A tyrosine sits among leucines, a valine and several charged side chains on a mostly helical face of the target, a RelE-family toxin from Bacteroidota. The binder is an 88-residue miniprotein. Every structure and binding effect here is a model's prediction, and experiments could turn out differently.

Target sequence: MKVKWAHKAKIDYVDTLSYWKDRNGSTLYPQKIDTAVLKLEKEIAANPYFLAKYNNNLNLYRRSLMRGKYYLYYHIDEYNGVITIARFRSARQIPL

Starting binder sequence: NPSPEEIERNKAFIKEVLGMTADEFEKLLEKGIEEAPKMSSSEAKSLVDVLKEALRQQVASMEDISMADIFKLFQLLMQILDIYLAMQ

Modelled complex:
């Protein structure tokens, strides 16, 4: 299926990368996040329901990355064949 | 460490991919370069925050940008900022 990122999810992602660059003074950890996100995006595109947890209140699926440090939240539109990444959040943030 | 030629090629890439006007992006970079020799560490941090916000807004406005291109843009901006701050 095709994967797209919502406006807010792109902001979430950039904010996370910037936070760690500022804190660490390098893009090494941001690079690890990027690698993990791209890998999980491909996995979701191939098998959208695999290892996903569903939140009924939000109508979103959730998968973790980097041993549970981050979550991708996404909507699955089977009719149009589109997955939309709605949020990218740290596990340290308050749950959606 | 990027050369001046690499910086110029990277500016052209950002302009082409993002649709940002040359004036908007160049004003952000020129503001940073012009202000650096006169800045305290607090002022340099504020400039970094302005450039990060510009990246954030540009990424948010683009409907079809890939996540790989977002990361390339992030890396490019951070490399430019690192060079800029090192010149102090």
């Amino acid at each position: 299926m095709k994967v797209k990122w919502a406006h807010k999810a792109k902001i979430d992602y950039v904010d996370t990368l910037s936070y760690w660059k500022d804190r660490n003074g390098s893009t090494l950890y941001p690079q690890k996040i990027d690698t993990a996100v791209l890998k999980l995006e491909k996995e979701i595109a191939a098998n959208p329901y695999f290892l996903a947890k569903y939140n009924n209140n939000l109508n979103l699926y959730r998968r973790s990355l980097m041993r549970g440090k981050y979550y991708l939240y996404y909507h699955i539109d089977e009719y149009n064949g589109v997955i939309t990444i709605a949020r990218f959040r740290s596990a340290r943030q308050i749950p959606l | 460490n990027p050369s001046p030629e690499e910086i110029e090629r990277n500016k052209a890439f950002i302009k082409e991919v993002l649709g940002m006007t040359a004036d908007e992006f160049e004003k952000l970079l020129e503001k940073g370069i012009e202000e650096a020799p006169k800045m305290s560490s607090s002022e340099a941090k504020s400039l970094v925050d302005v450039l990060k916000e510009a990246l954030r807004q540009q990424v948010a406005s683009m409907e079809d940008i890939s996540m790989a291109d977002i990361f390339k843009l992030f890396q490019l901006l951070m490399q430019i900022l690192d060079i800029y701050l090192a010149m102090q």

The binder meets the target through its third and fourth helices and the loop between them. Mutations are always in the binder, and each design is made from the current lead and compared with it, beginning with the starting sequence.

If the binder carried I70W, would its binding to the target get stronger?

Prediction: No, it would weaken sharply. I70, in helix 4, rests against target K10 and Y13. With tryptophan there, the model finds no reliable complex, which suggests the large ring does not fit the space.

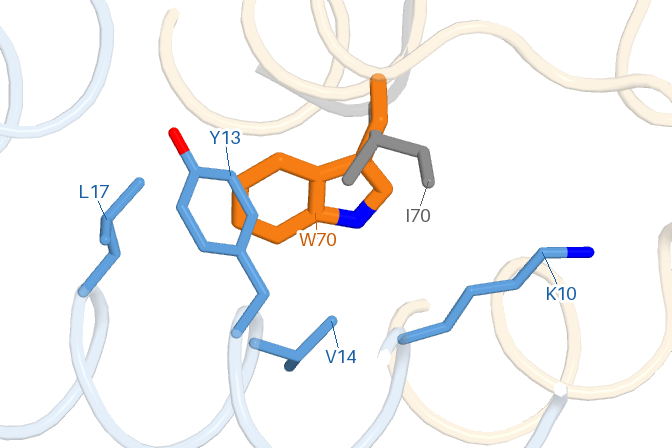
I70W beside target K10, Y13, V14 and L17, with the old side chain gray, the new one orange and target residues blue. Each close-up shows one of several predicted models, with close polar atoms joined by dashes; the text goes by what most predictions agree on, which may be fewer bonds.

Would ordering V59G+F71Y give me a better binder than I have now?

Prediction: No, a far worse one. V59, in helix 3, lies against target K10 and V14, while F71, in helix 4, contacts target L17, P30, Q31 and D34. The variant has no dependable pose. Glycine removes a side chain and loosens helices, and tyrosine adds a hydroxyl to accommodate; either could be responsible.

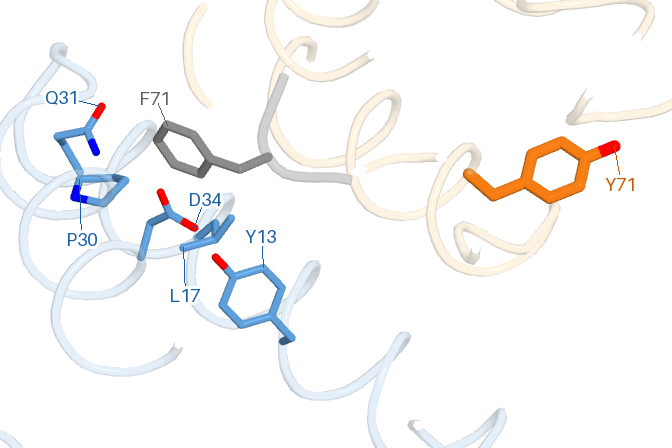
F71Y with target Y13, L17, P30, Q31 and D34, the variant overlaid on the earlier pose.

Does R56H+I70W weaken or strengthen the association with the target?

Prediction: It weakens it greatly, leaving the binder's placement uncertain. R56, in helix 3, covers target I11 and forms a salt bridge with D15, which a shorter, mostly neutral histidine would struggle to keep. But I70W alone already has a large cost, so this says little about histidine.

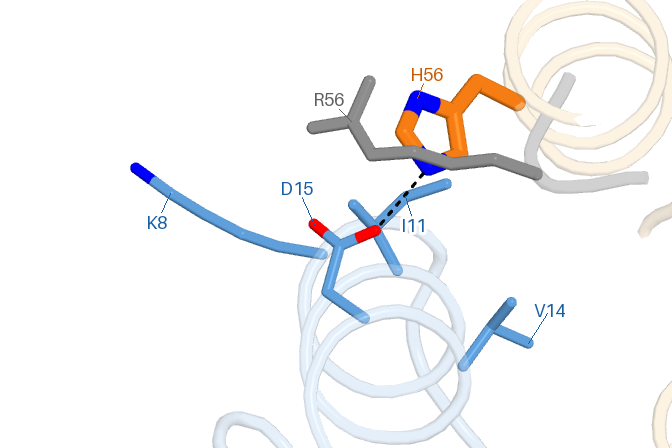
R56H with target K8, I11, V14 and D15.

Is K52I+V59P deleterious to binding?

Prediction: Yes, deleterious, and no convincing pose emerges. K52, in helix 3, touches target S18 and pairs with the negative charge of D22. Isoleucine cannot form that salt bridge, and proline at 59 may distort the same helix. Their effects cannot be separated.

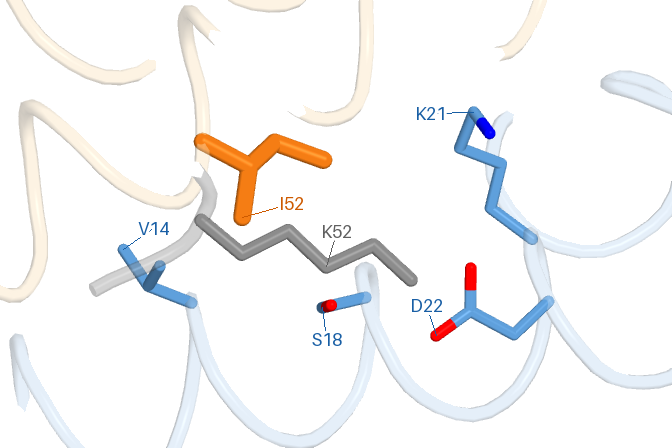
K52I with target V14, S18, K21 and D22.

Would you kindly tell me whether I7R improves on the current lead?

Prediction: No, the two are roughly equal. Binder position 7, in helix 1, makes no lasting target contact as either residue. The backbone hydrogen bond from binder A60 to target H7 disappears without evident cost. The mutation is not kept.

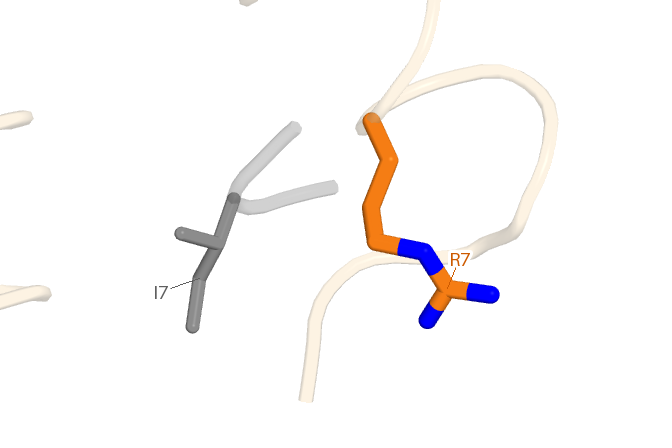
I7R, with the old binder overlaid on the new pose and no target residue near enough to draw.

Might L55V+M62Y be expected to bind more poorly?

Prediction: Yes, poorer binding is expected, with no trustworthy pose. L55, in helix 3, leans on target V14, and M62, in the loop, makes a backbone hydrogen bond to target K10. Valine has less reach and suits helices less well, while tyrosine could disturb the loop.

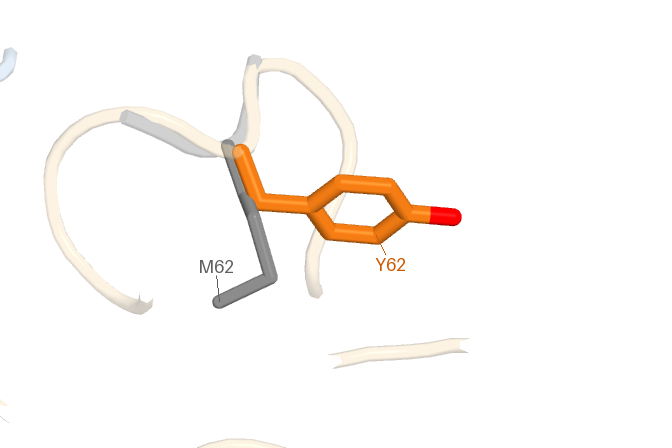
M62Y, with no target residue close enough to show.

If the binder carried L81Q, would its binding get stronger?

Prediction: Yes, it would get stronger. L81, in helix 4, has no steady contact with the target, whereas glutamine grazes target K21 and D22. A polar amide plausibly suits this charged edge better than leucine, though such light contact explains the gain only partly. This design becomes the current lead.

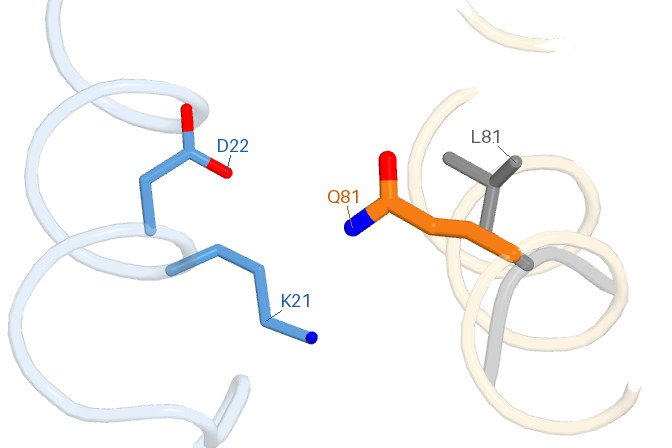
L81Q with target K21 and D22.

Would ordering L55I give me a better binder?

Prediction: No, a worse one. Leucine reaches target V14, but isoleucine makes no persistent target contact. The two are the same size, so shape probably matters: isoleucine branches next to the backbone and may sit less comfortably in helix 3.

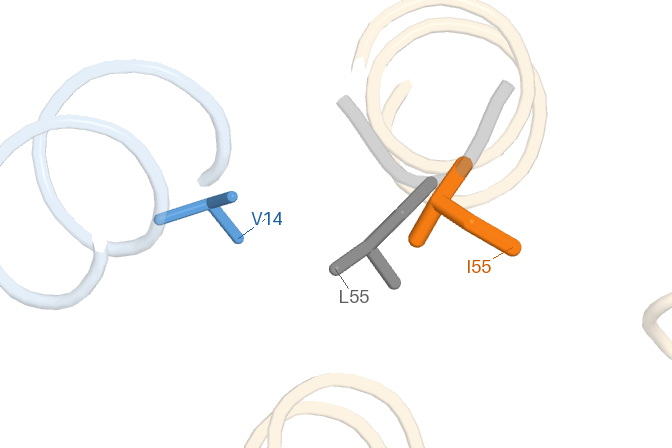
L55I with target V14.

Does F74L+D82W weaken or strengthen the association?

Prediction: It weakens it severely, and the model cannot settle on a complex. In helix 4, F74 spans target L17, S18, K21, T27 and P30, and D82 forms a salt bridge with target K21. Leucine offers less surface and tryptophan has no charge, so both mutations are plausible causes.

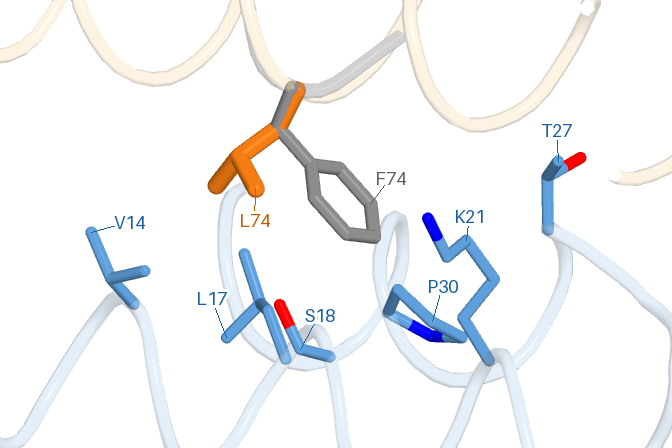
F74L with target V14, L17, S18, K21, T27 and P30.

Is M62I+Q75L deleterious to binding?

Prediction: No, it is neutral. Isoleucine keeps the loop's hydrogen bond to target K10, understandably, since that bond uses the backbone. In helix 4, Q75 only brushes target Q31, while leucine settles against target T27. The new contact brings no net gain, and neither mutation is kept.

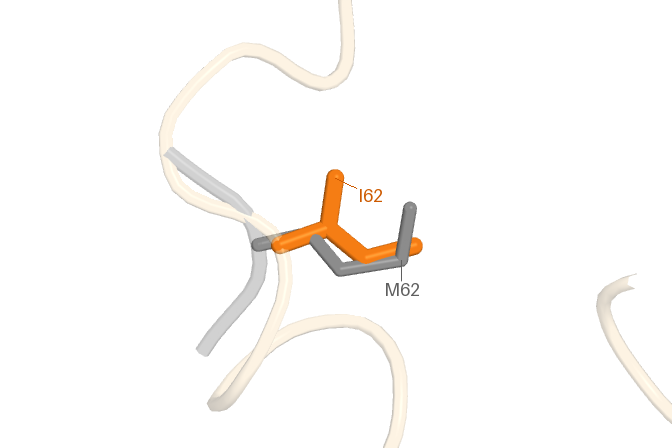
M62I, with no target residue within drawing range.

Could you tell me whether F71L improves on the current lead?

Prediction: No, it is a step backward. Leucine keeps the contact with target D34 but loses L17, P30 and Q31, suggesting that the broad ring is needed to span this patch. Binder L55 and R56 also stop packing against target V14 and D15, respectively. A new hydrogen bond from binder Q81 to target D22 does not compensate.

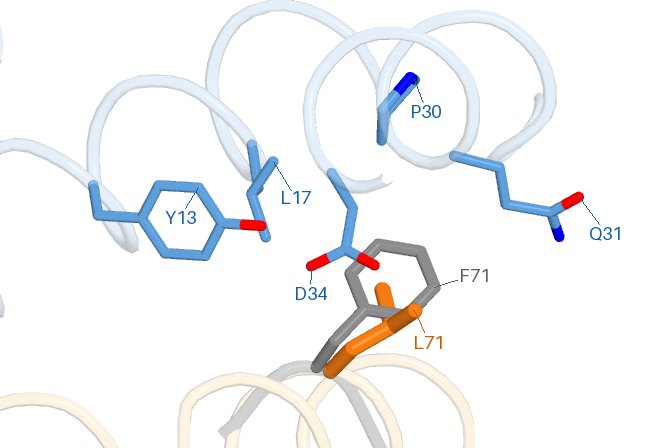
F71L with target Y13, L17, P30, Q31 and D34.

Might L55K be expected to bind more poorly?

Prediction: Yes, much more poorly, with no credible pose. The mutation puts a charge where leucine meets the nonpolar target V14. Together with L55I, this suggests that both leucine's shape and its hydrophobicity matter, possibly for the binder's own fold too.

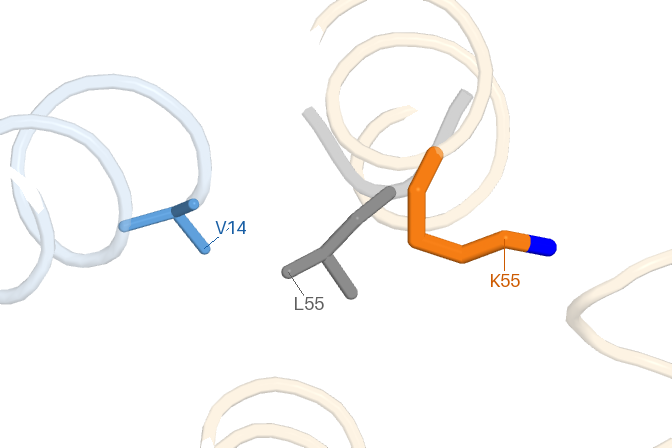
L55K with target V14.

If the binder carried V59W+D82E, would its binding get stronger?

Prediction: No, it would weaken drastically, and the docking becomes unreliable. In the current lead, V59 only skims target K10, but tryptophan may still be too bulky there. Glutamate retains the charge that D82 offers target K21, on a longer arm. Crowding seems the likelier cause, though neither mutation is tested alone.

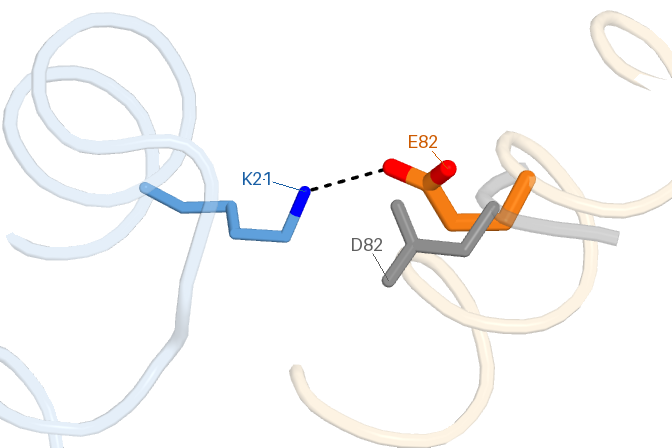
D82E with target K21.

Would ordering A60I give me a better binder?

Prediction: No, a much worse one. A60, late in helix 3, nestles against target I11 and makes a backbone hydrogen bond to target H7. Isoleucine holds neither contact, and binder R56 stops packing on target D15, although binder I65 gains contact with target K10. A small side chain probably lets the helix approach closely.

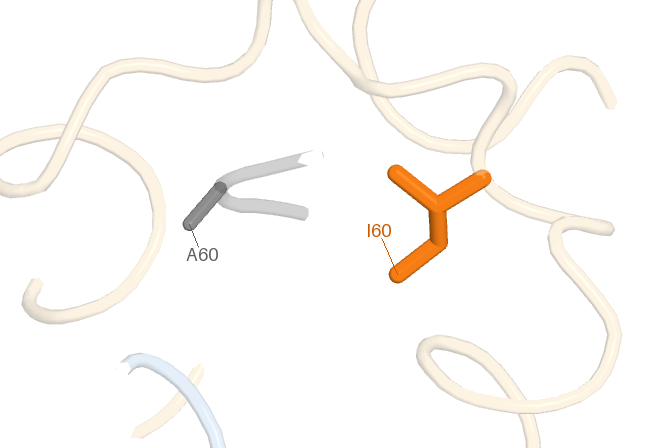
A60I, with the old binder overlaid on the new pose and no target residue near enough to show.

Does V59Q+F71L weaken or strengthen the association?

Prediction: It weakens it greatly, and no pose is well supported. F71L alone shrinks the contact around target L17 and P30, but at a smaller cost. The longer, polar glutamine near target K10 therefore seems to add harm, at least in this combination.

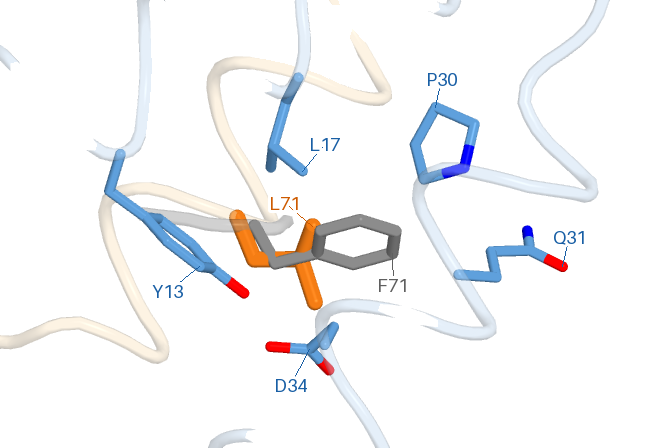
F71L with target Y13, L17, P30, Q31 and D34.

Is S61N+Q81R deleterious to binding?

Prediction: Yes, deleterious. Position 61, in helix 3, grazes target H7 as either residue. Arginine at 81 gains a salt bridge with target D22 but brings its positive charge close to target K21, and binder R56 loses its packing on target D15. Repulsion may outweigh the new bridge, though S61N could contribute.

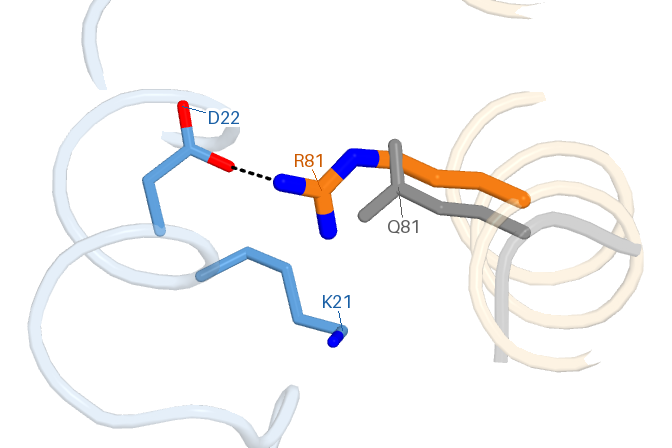
Q81R with target K21 and D22.

Would you let me know whether F71H+F74Y improves on the current lead?

Prediction: No, it is a large step backward. Histidine hydrogen-bonds to target D34 and tyrosine to the backbone of target L17, but each ring now packs against that partner alone. The backbone bond to target K10 shifts from binder M62 to I65, and binder L55 and R56 lose packing. The new hydrogen bonds apparently cannot replace broad surface contact.

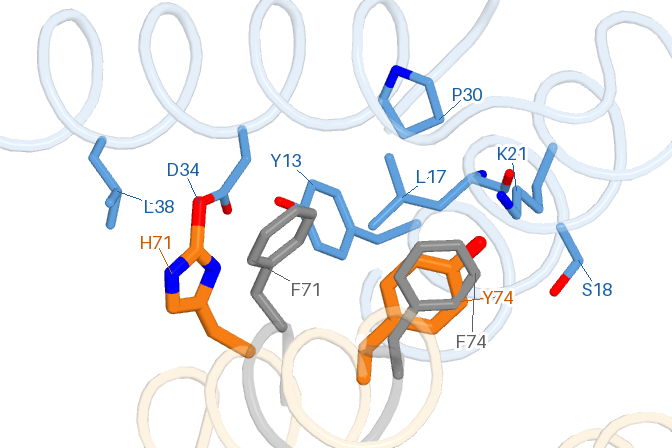
F74Y and F71H with target Y13, L17, S18, K21, P30, D34 and L38.

Might M67I+F74W be expected to bind more poorly?

Prediction: No, it should bind far better. In helix 4, isoleucine keeps methionine's contacts with target W5 and Y13 and adds L38. Tryptophan retains the whole patch that F74 covers and adds a hydrogen bond to target S18, presumably through its ring NH. Binder Q81 now hydrogen-bonds to target D22 and the V59 backbone to target K10, although binder L55 leaves target V14. Both mutations seem to add contact, so neither gets sole credit. This design becomes the current lead.

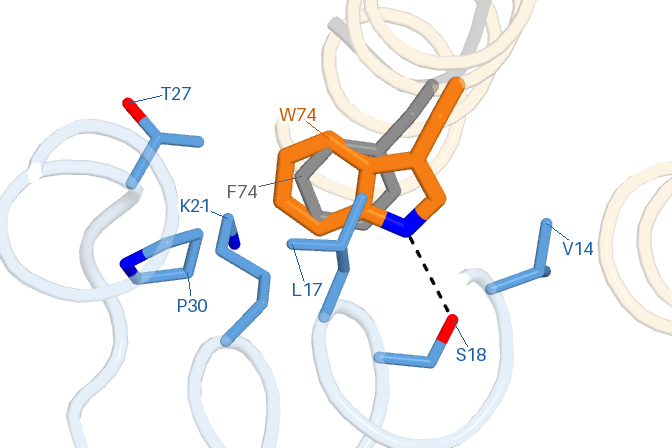
F74W with target V14, L17, S18, K21, T27 and P30.

If the binder carried M62K+E63P, would its binding get stronger?

Prediction: No, it would weaken greatly. In the loop, lysine keeps the backbone hydrogen bond to target K10. E63 lightly touches target K4 and K10, proline only K10, and binder R56 gains packing on target I11. These small changes explain little. The loop may suffer from becoming stiffer, or more positive beside the target's lysines.

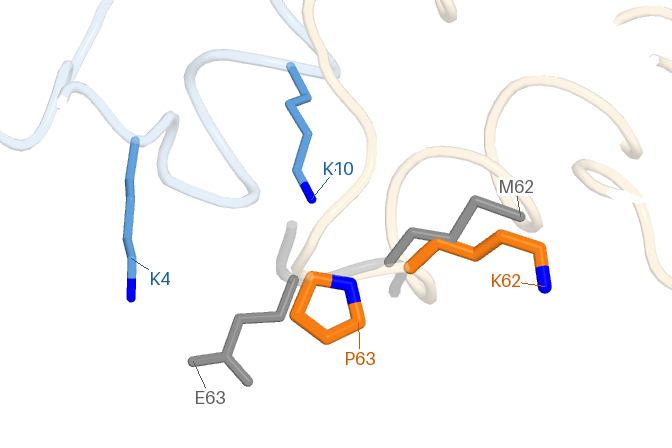
M62K and E63P with target K4 and K10.

The best design overall carries M67I+F74W+L81Q. It is predicted to bind far better than the starting binder, with a confidently modelled interface.

Final binder sequence: NPSPEEIERNKAFIKEVLGMTADEFEKLLEKGIEEAPKMSSSEAKSLVDVLKEALRQQVASMEDISIADIFKLWQLLMQIQDIYLAMQ

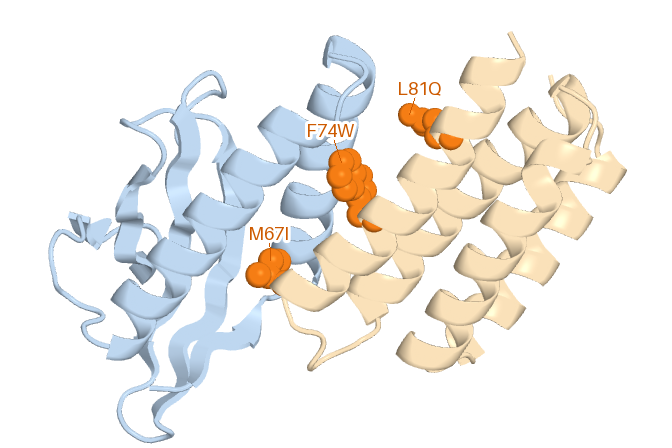
The whole final complex, with the target pale blue, the binder pale orange and side chains that differ from the start as orange spheres.

The predictions favor broad hydrophobic contact along binder helix 4: isoleucine at 67 against target W5, Y13 and L38, isoleucine at 70 against target K10 and Y13, phenylalanine at 71 over target L17 and P30, tryptophan at 74 bonding to target S18, and methionine at 78 beside target K21 and T27. Around these, binder K52, R56 and D82 form salt bridges with target D22, D15 and K21, respectively, and a neutral glutamine at 81 suits the mixed charges nearby.

They also favor leucine at binder position 55 and compact residues at 59 and 60, where the backbone, along with that of 62, bonds to target K10. They argue against extra bulk at 60 or 70, smaller or more polar residues at 71, and polar bonds bought at the expense of packing. With less certainty, because the mutations come in pairs, they disfavor replacing V59 and placing positive charge or proline in the loop.